Scientist: What is the target, and what does it do?

Colleague: It is uridylate kinase from a Parcubacteria group bacterium, an enzyme that turns UMP into UDP. The chain shown may be only one domain of it.
Target sequence: MFYNRILLKLSGGLFSGEDGSGLNFSAIAKIADEIIAAKNSGIEITVVNGAGNIFRGRNRPPTFDRIAADQIGFMAGIPNSLALLEILNGNGVDTRLMSAFEIPGIARKFDPFKARKLLQEGKIIICAGGTGEAFFTHDTAAVLRALEIKADALFKATDVDGVYSEDPEVNPTAKRYDTLSYDEAIAKNLRILDQTAFTLAGENALPIVVFKWAPDSLSRVLKNPSLGTIIS

Scientist: The binder is a nanobody.
Starting binder sequence: QVQLQESGGGLVQPGGSLRLSCAASGSGVSIGVAGWYRQVPGKERELVATIARNGRAFFADSARGRFTISRGNAKNTVYLQMNNLKPEDTAVYYCWSFIRGEFITLTWGQGTQVTVSS

The two are predicted to dock like this:
């Protein structure tokens, strides 16, 4: 086992399945199955999910204040988090929800010491609400939470199987990296995360594993990280 | 309690310069990744510049070539040097940082007004 504790970043689009928007509970159940399989292998897991199935900032009216739009965005992730929480708990996997801000009756505020303790007790943690601050992405939130729980790595689930030297749909000779240093990724302007998230991860030496989301993919990449790209 | 305090804003003529400072206060803390956002009246708020602990800097297109960002780690301070200022640079400038201490904490300053007017 290469990893004892991970943070798993899931795009909001995974929560809509084939519906294209909203909550698809069959798709969310499949997400839960992947998490349960990884948890049963002895991995401590924290999850951060996006919100794009419910709200995409690019679709906002152009008159919206940016702070208001960002608040809608990190609030829109909470329905995804709640659905996943219910399905995991309904499968008998003790799962706790924490949020960047307290939501009375729904989620306690994220506490790094409490989160680490719950992870050591075998609980799954879902972290909602982004960073709680405008102008920062769910990817930035995922990096921050990974650092706070002292995760061994951030696993970013994507629709491609890693990081390529250039877009492989444009150039079929593009090479996928098995490993990639932070310095090389910056020098080659490879866009793995937004600039702030990537800079935060790199200055704290947080390994990132970029992998393709597919059935059984999480369990496989945990055993063989070179099925994706390891940034370190 | 960790705080960021901005200074150096004010009124300046077009073509002039200003230097903004953003200092972290608090025992046992240091500035990690930091940067500046600005709110231009009537426009979307935007990132201006970001700096890592090792001094590596990144700039929005609107700032590239005219602004520099630096840090004084011993003083727990980040600086934004703004040269060749234009009326469209008029904005409230907000410092932010992932402050390093017992935990990494995202912290904002209160903002400082920059006005470029003849």
Where does it sit?

Colleague: On a surface of helices and loops. The target's Phe135 and Phe136 meet the binder's framework and CDR3, its Pro112 and Phe113 meet the tip of CDR3, and its helix from Gln195 to Asn204 runs beneath all three CDRs. Every structure and every binding outcome we discuss is a computer prediction, not a measurement.

Scientist: The first mutant is Gly32Phe/Thr50Asn/Arg100Ser. In the baseline, Gly32 in CDR1 just grazes the target's Glu203, Thr50 in CDR2 grazes Thr196, and Arg100 in CDR3 hydrogen-bonds to Asn204. Is this mutant a poorer binder than the baseline?

Colleague: Yes, a much poorer one by prediction, so the baseline stays. The model can't place the mutant reliably, leaving no new contacts to read. Serine is probably too short to replace Arg100's hydrogen bond, but the three mutations can't be separated.

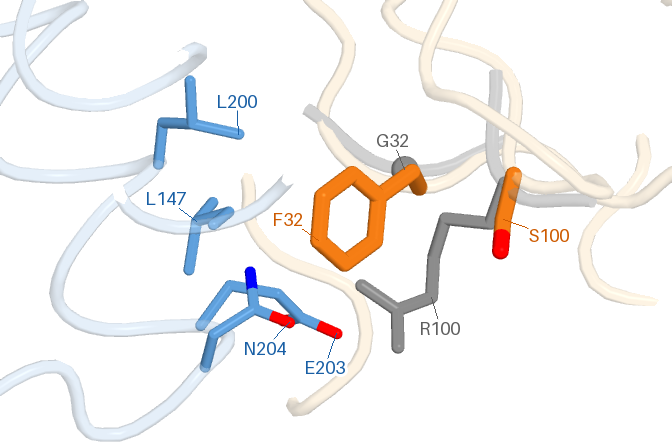
Gly32Phe and Arg100Ser near the target's Leu147, Leu200, Glu203 and Asn204, with old side chains gray, new ones orange and target residues blue. In every panel, a dashed line is a polar contact in that particular model; the text goes by what most predictions agree on, which may be fewer bonds.

Scientist: Next is Ala52His/Phe58Ser, both in CDR2. Ala52 lightly touches the target's Thr199 and Glu203, and Phe58 lies against Gln195. A basic question: what does this pair do to affinity?

Colleague: It lowers the predicted affinity sharply, and the baseline is kept. Again the mutant has no dependable placement. Serine offers far less surface than phenylalanine to cover Gln195, which may be part of the problem, as may the bulkier histidine.

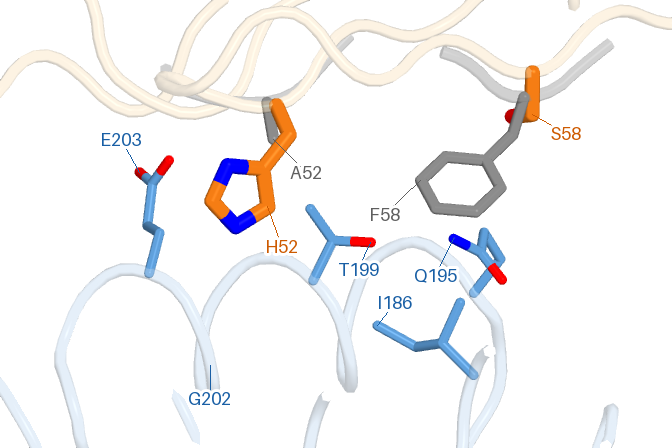
Ala52His and Phe58Ser, drawn with the target's Ile186, Gln195, Thr199, Gly202 and Glu203.

Scientist: Now Gly32Val/Thr50Arg/Ile104Leu. Gly32 and Thr50 make the same slight contacts as before, with Glu203 and Thr196, while Ile104 in CDR3 nestles against the target's Leu144 and Leu147. Is binding better after this, or not?

Colleague: Not better; it is predicted to be far worse, and the baseline doesn't move. No trustworthy interface comes out of the model. Leucine is about as large and greasy as isoleucine, so I'd sooner suspect the added bulk at 32 and 50, though nothing here isolates it.

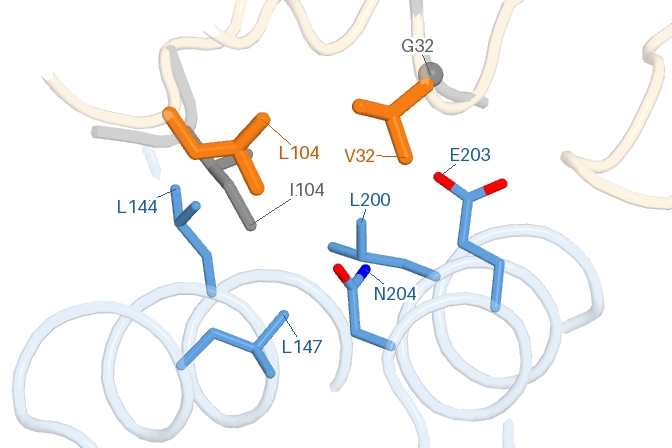
Ile104Leu and Gly32Val laid onto the earlier design's pose, with the target's Leu144, Leu147, Leu200, Glu203 and Asn204.

Scientist: The next mutant is Val29Ser/Val33Tyr/Phe58Leu. Val29 in CDR1 has no steady contact with the target. Val33, also in CDR1, touches Thr199, Leu200 and Glu203, and its backbone hydrogen-bonds to Glu203. Phe58 covers Gln195. Does the trio leave binding unchanged?

Colleague: No, predicted binding goes up, and all three mutations enter the baseline. Tyr33 now rests on Thr196 and Thr199 and keeps the backbone hydrogen bond to Glu203. Leu58 still covers Gln195, and Ser29 touches nothing steadily. There are losses too: Trp96 lets go of Thr196, and Phe98 of Leu144. Tyrosine's larger aromatic side chain may help at 33, but the gain belongs to the set.

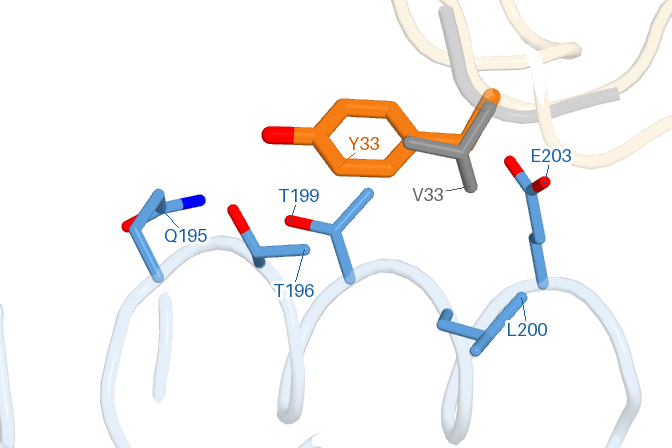
Val33Tyr beside the target's Gln195, Thr196, Thr199, Leu200 and Glu203.

Scientist: From that new baseline, take Gly32Thr/Ala52Val/Arg56Glu. Gly32 and Ala52 still make only faint contacts, Gly32 with Glu203 and Ala52 with Thr199 and Glu203. Arg56 in CDR2 leans on the target's Ile186; in the starting design it also formed a salt bridge with Asp183. Will the target be bound less tightly?

Colleague: Yes, much less tightly, according to the prediction, so the baseline stands. The mutant's interface can't be modelled with confidence. Glu56 puts a negative charge where the target has Asp183, and repulsion is a plausible contributor.

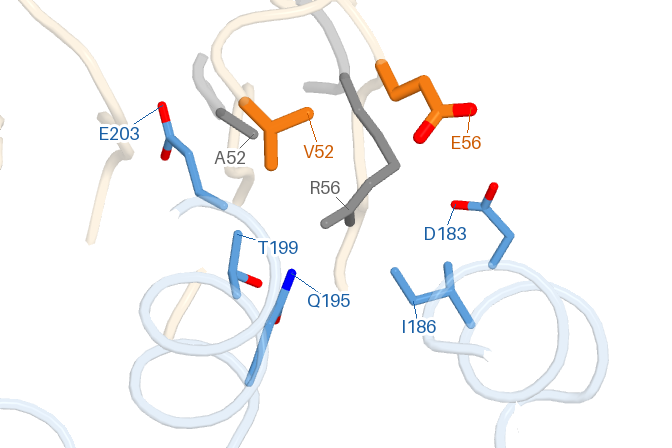
Arg56Glu and Ala52Val with the target's Asp183, Ile186, Gln195, Thr199 and Glu203.

Scientist: Then Arg56Tyr/Phe103Ile/Leu106Glu. Arg56 leans on Ile186. In CDR3, Phe103 covers the target's Pro112, Phe113 and Arg116, and Leu106 sits against Glu133 and Phe136. Should this mutant go into the affinity-maturation round?

Colleague: No; it seems to undermine binding badly in the predictions, and the baseline is unchanged. No reliable contacts emerge. The likeliest culprit is Glu106, which swaps a greasy side chain for an acid beside the target's own Glu133, but the other two mutations aren't cleared.

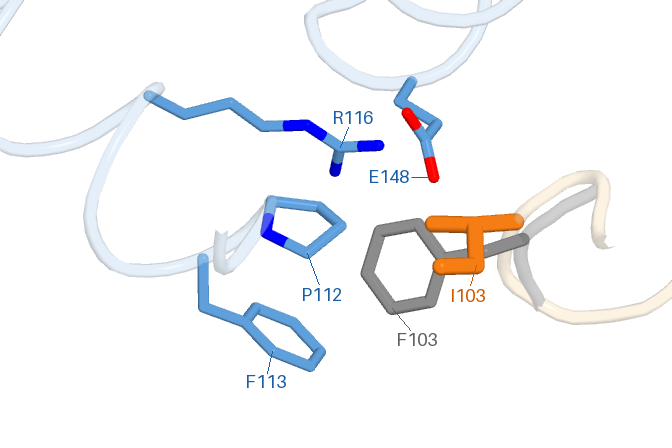
Phe103Ile laid onto the earlier design's pose, with the target's Pro112, Phe113, Arg116 and Glu148.

Scientist: Two of those positions come up again in Arg56Thr/Phe103Thr. The old contacts are the same: Arg56 on Ile186, and Phe103 on Pro112, Phe113 and Arg116. Is this mutant a poorer binder than the baseline?

Colleague: No, it is predicted to be a better one, and both threonines are carried forward. Yet Thr56 has no steady contact, and Thr103 keeps only Pro112. Phe98 does regain Leu144. The contacts don't really explain the gain; at most, they suggest that the large side chains at 56 and 103 were not essential.

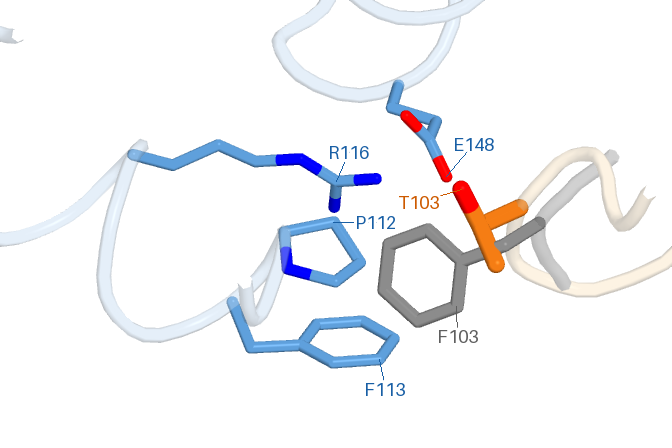
Phe103Thr with the target's Pro112, Phe113, Arg116 and Glu148.

Scientist: Now Phe98Leu/Arg100Lys, both in CDR3. Phe98 is surrounded by the target's Phe136, Thr140, Leu144, Thr196 and Leu200, and Arg100 hydrogen-bonds to Asn204. What does this do to affinity?

Colleague: It reduces the predicted affinity by a wide margin, so the baseline holds. The mutant can't be placed confidently. Leucine is smaller than phenylalanine and has no ring, so it probably fills that greasy spot less well. Lysine's share is unknown.

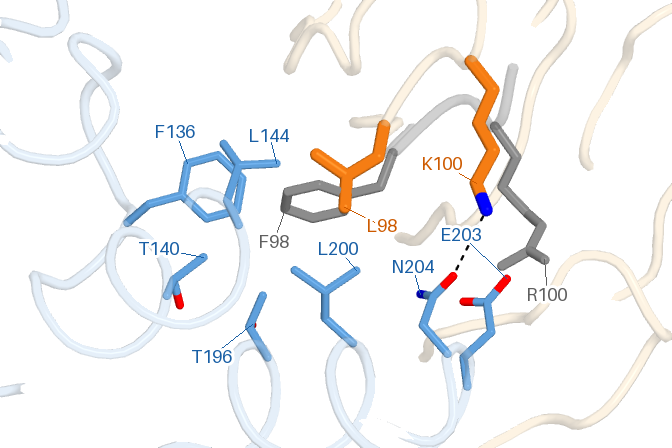
Phe98Leu and Arg100Lys among the target's Phe136, Thr140, Leu144, Thr196, Leu200, Glu203 and Asn204.

Scientist: What if the ring is kept, as in Arg53Lys/Phe98Tyr? Arg53 in CDR2 touches Glu203 and also hydrogen-bonds to it through its backbone; Phe98 has the same five neighbors. Is binding better, or not?

Colleague: Not better; the prediction is much worse, and the baseline remains. Again there is no dependable interface to inspect. Tyrosine adds a polar hydroxyl to a mostly greasy setting, which may be costly, but Arg53Lys could also contribute.

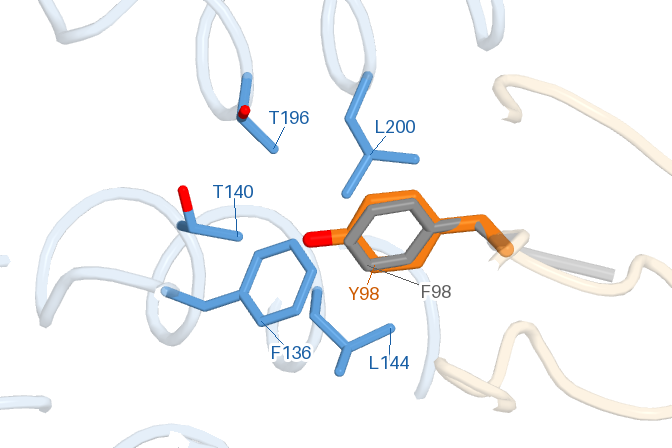
Phe98Tyr laid onto the earlier design's pose, with the target's Phe136, Thr140, Leu144, Thr196 and Leu200.

Scientist: Next, Tyr33Arg/Arg53Asn/Thr103Phe, which restores the original phenylalanine at 103. Tyr33 rests on Thr196 and Thr199, with its backbone bonded to Glu203; Arg53 contacts Glu203 by side chain and backbone; Thr103 touches Pro112. Does this leave binding unchanged?

Colleague: No, predicted binding drops steeply, and the baseline is retained. The model gives no firm placement. Arginine brings charge but no aromatic ring to position 33, a possible reason, though three changes at once hide the cause.

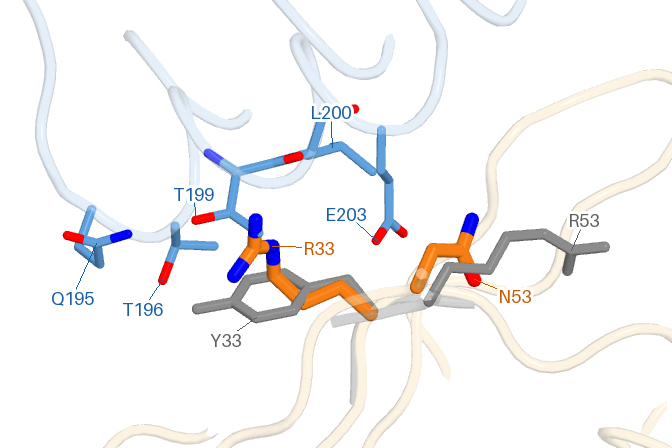
Tyr33Arg and Arg53Asn laid onto the earlier design's pose, with the target's Gln195, Thr196, Thr199, Leu200 and Glu203.

Scientist: And Glu102Asp/Thr103Leu, side by side in CDR3? Glu102 only brushes the target's Phe113 and Arg116, and Thr103 touches Pro112. Will the target be bound less tightly?

Colleague: Yes, far less tightly in the prediction, so the baseline stays put. This time the contacts are readable: Leu103 reaches Phe113 as well as Pro112, while Asp102 has no steady contact. Aspartate is shorter than glutamate, which fits that small loss, but the contacts don't account for so large a drop.

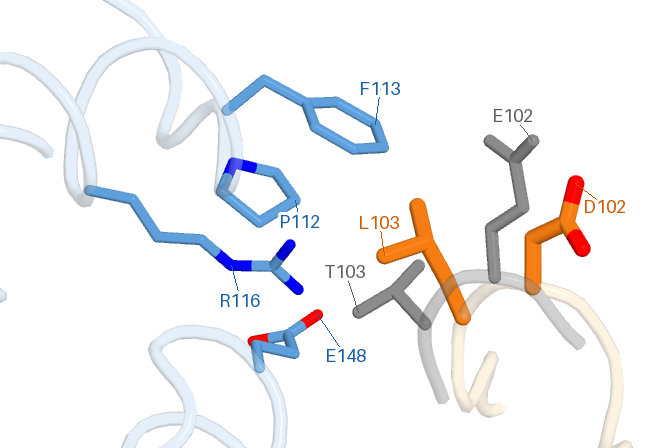
Thr103Leu and Glu102Asp with the target's Pro112, Phe113, Arg116 and Glu148.

Scientist: Consider Tyr33Gln/Leu58Asn/Thr103Phe. Tyr33 sits on Thr196 and Thr199 and keeps its backbone bond to Glu203, Leu58 covers Gln195, and Thr103 touches Pro112. Should it go into the affinity-maturation round?

Colleague: No; it appears to weaken predicted binding greatly, and the baseline is kept. On paper the contacts look rich. Gln33 keeps Tyr33's contacts and adds a side-chain hydrogen bond to the backbone of Thr196, Asn58 hydrogen-bonds to Gln195, and Phe103 covers Pro112, Phe113 and Arg116. Perhaps the new polar bonds don't repay the lost greasy and aromatic surface at 58 and 33.

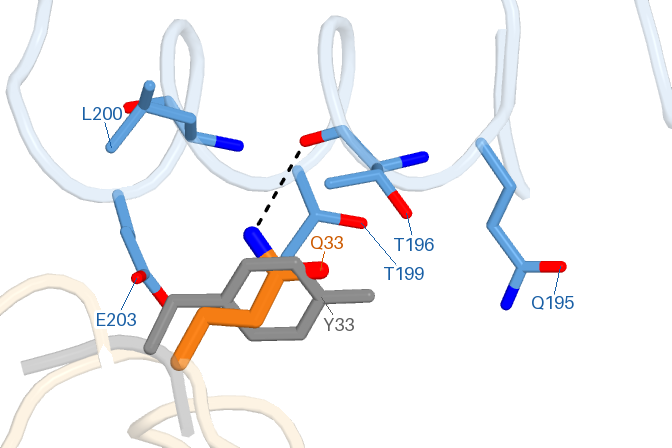
Tyr33Gln with the target's Gln195, Thr196, Thr199, Leu200 and Glu203.

Scientist: Now Ala52Ser/Leu58Glu in CDR2. Ala52 lightly touches Thr199 and Glu203, and Leu58 covers Gln195. Is this mutant a poorer binder than the baseline?

Colleague: Yes, a poorer one by prediction, though the loss is not among the large ones; the baseline remains. Ser52 keeps the same faint contacts, and Glu58 hydrogen-bonds to Gln195. Trading leucine's greasy surface for a charge is the likelier cost, but the pair was not split.

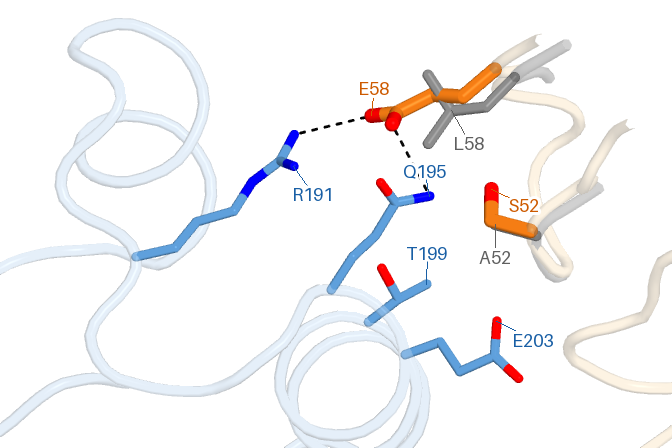
Leu58Glu and Ala52Ser with the target's Arg191, Gln195, Thr199 and Glu203.

Scientist: Then Gly32Pro/Leu58Ile/Thr103Asn. Gly32 grazes Glu203, Leu58 covers Gln195, and Thr103 touches Pro112. What does this do to affinity?

Colleague: It cuts the predicted affinity heavily, and the baseline survives. No confident interface is available. Proline stiffens the backbone where glycine leaves it flexible, so CDR1 may be disturbed, but the other mutations may matter too.

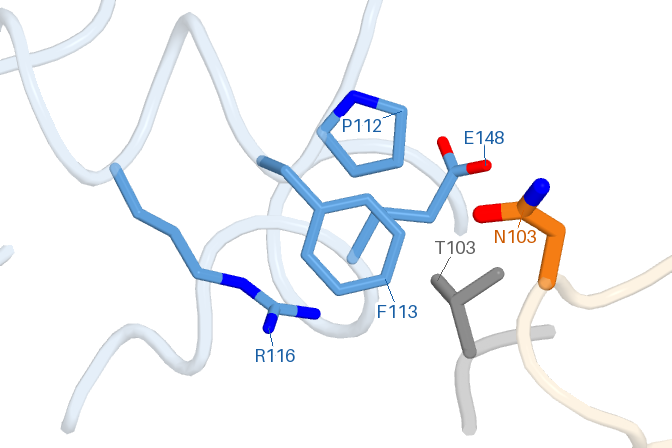
Thr103Asn with the target's Pro112, Phe113, Arg116 and Glu148.

Scientist: And Tyr33Leu/Phe98Met? Tyr33 has its contacts with Thr196, Thr199 and Glu203, and Phe98 its five neighbors, from Phe136 to Leu200. Is binding better, or not?

Colleague: Not better; it is predicted to be much worse, and the baseline is unchanged. The mutant's placement is unreliable. Both mutations remove an aromatic ring while staying greasy, which hints that greasiness alone isn't enough, without showing which ring matters more.

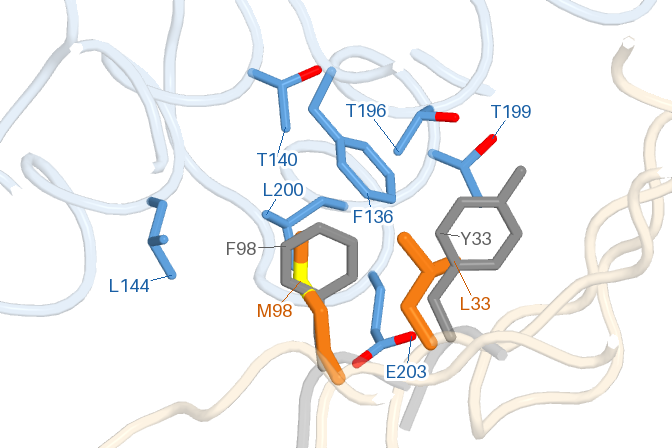
Tyr33Leu and Phe98Met with the target's Phe136, Thr140, Leu144, Thr196, Thr199, Leu200 and Glu203.

Scientist: So which design comes out on top?

Colleague: The baseline as it now stands, which differs from the start by Val29Ser, Val33Tyr, Arg56Thr, Phe58Leu and Phe103Thr. It is predicted to bind far better than the starting design.
Final binder sequence: QVQLQESGGGLVQPGGSLRLSCAASGSGSSIGYAGWYRQVPGKERELVATIARNGTALFADSARGRFTISRGNAKNTVYLQMNNLKPEDTAVYYCWSFIRGETITLTWGQGTQVTVSS

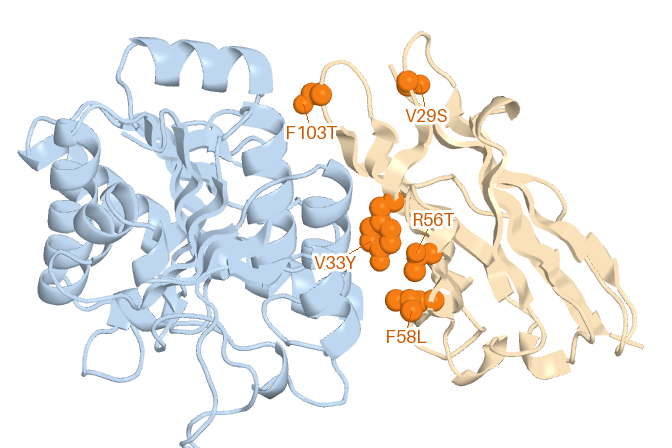
The whole final complex, with the target pale blue, the binder pale orange and the side chains that differ from the start shown as orange spheres.

Scientist: What does this target want from a binder?

Colleague: The predictions favor an aromatic, greasy core. Phe98 sits at its center, among the target's Phe136, Thr140, Leu144, Thr196 and Leu200; leucine, tyrosine and methionine there all came in mutants that fell sharply. Tyr33 suits Thr196 and Thr199, and arginine, glutamine and leucine fared badly in its place, always with company. At 58, leucine over Gln195 is favored, while serine, asparagine, glutamate and even isoleucine appeared only in losing sets.

Around that core, keep Arg100 for its hydrogen bond to Asn204, Arg53 beside Glu203, and greasy residues at 104 and 106 against Leu144, Leu147 and Phe136. The framework's Tyr37, Arg45 and Trp108 cover Phe135 and were never varied, so they are best left alone.

Scientist: And what should be avoided?

Colleague: Acids near the target's own acids, as with Glu56 by Asp183 or Glu106 by Glu133. Be wary of replacing Gly32, since phenylalanine, valine, threonine and proline all sat in badly losing mutants. Larger side chains at 52 did no better. At 56 and 103, modest threonine is favored over the original large residues, though those two changes were only seen to help together. Most of these mutations came in groups, so treat each lesson as a lead to test singly. And don't just count contacts: some mutants kept or gained them and were still predicted to bind worse.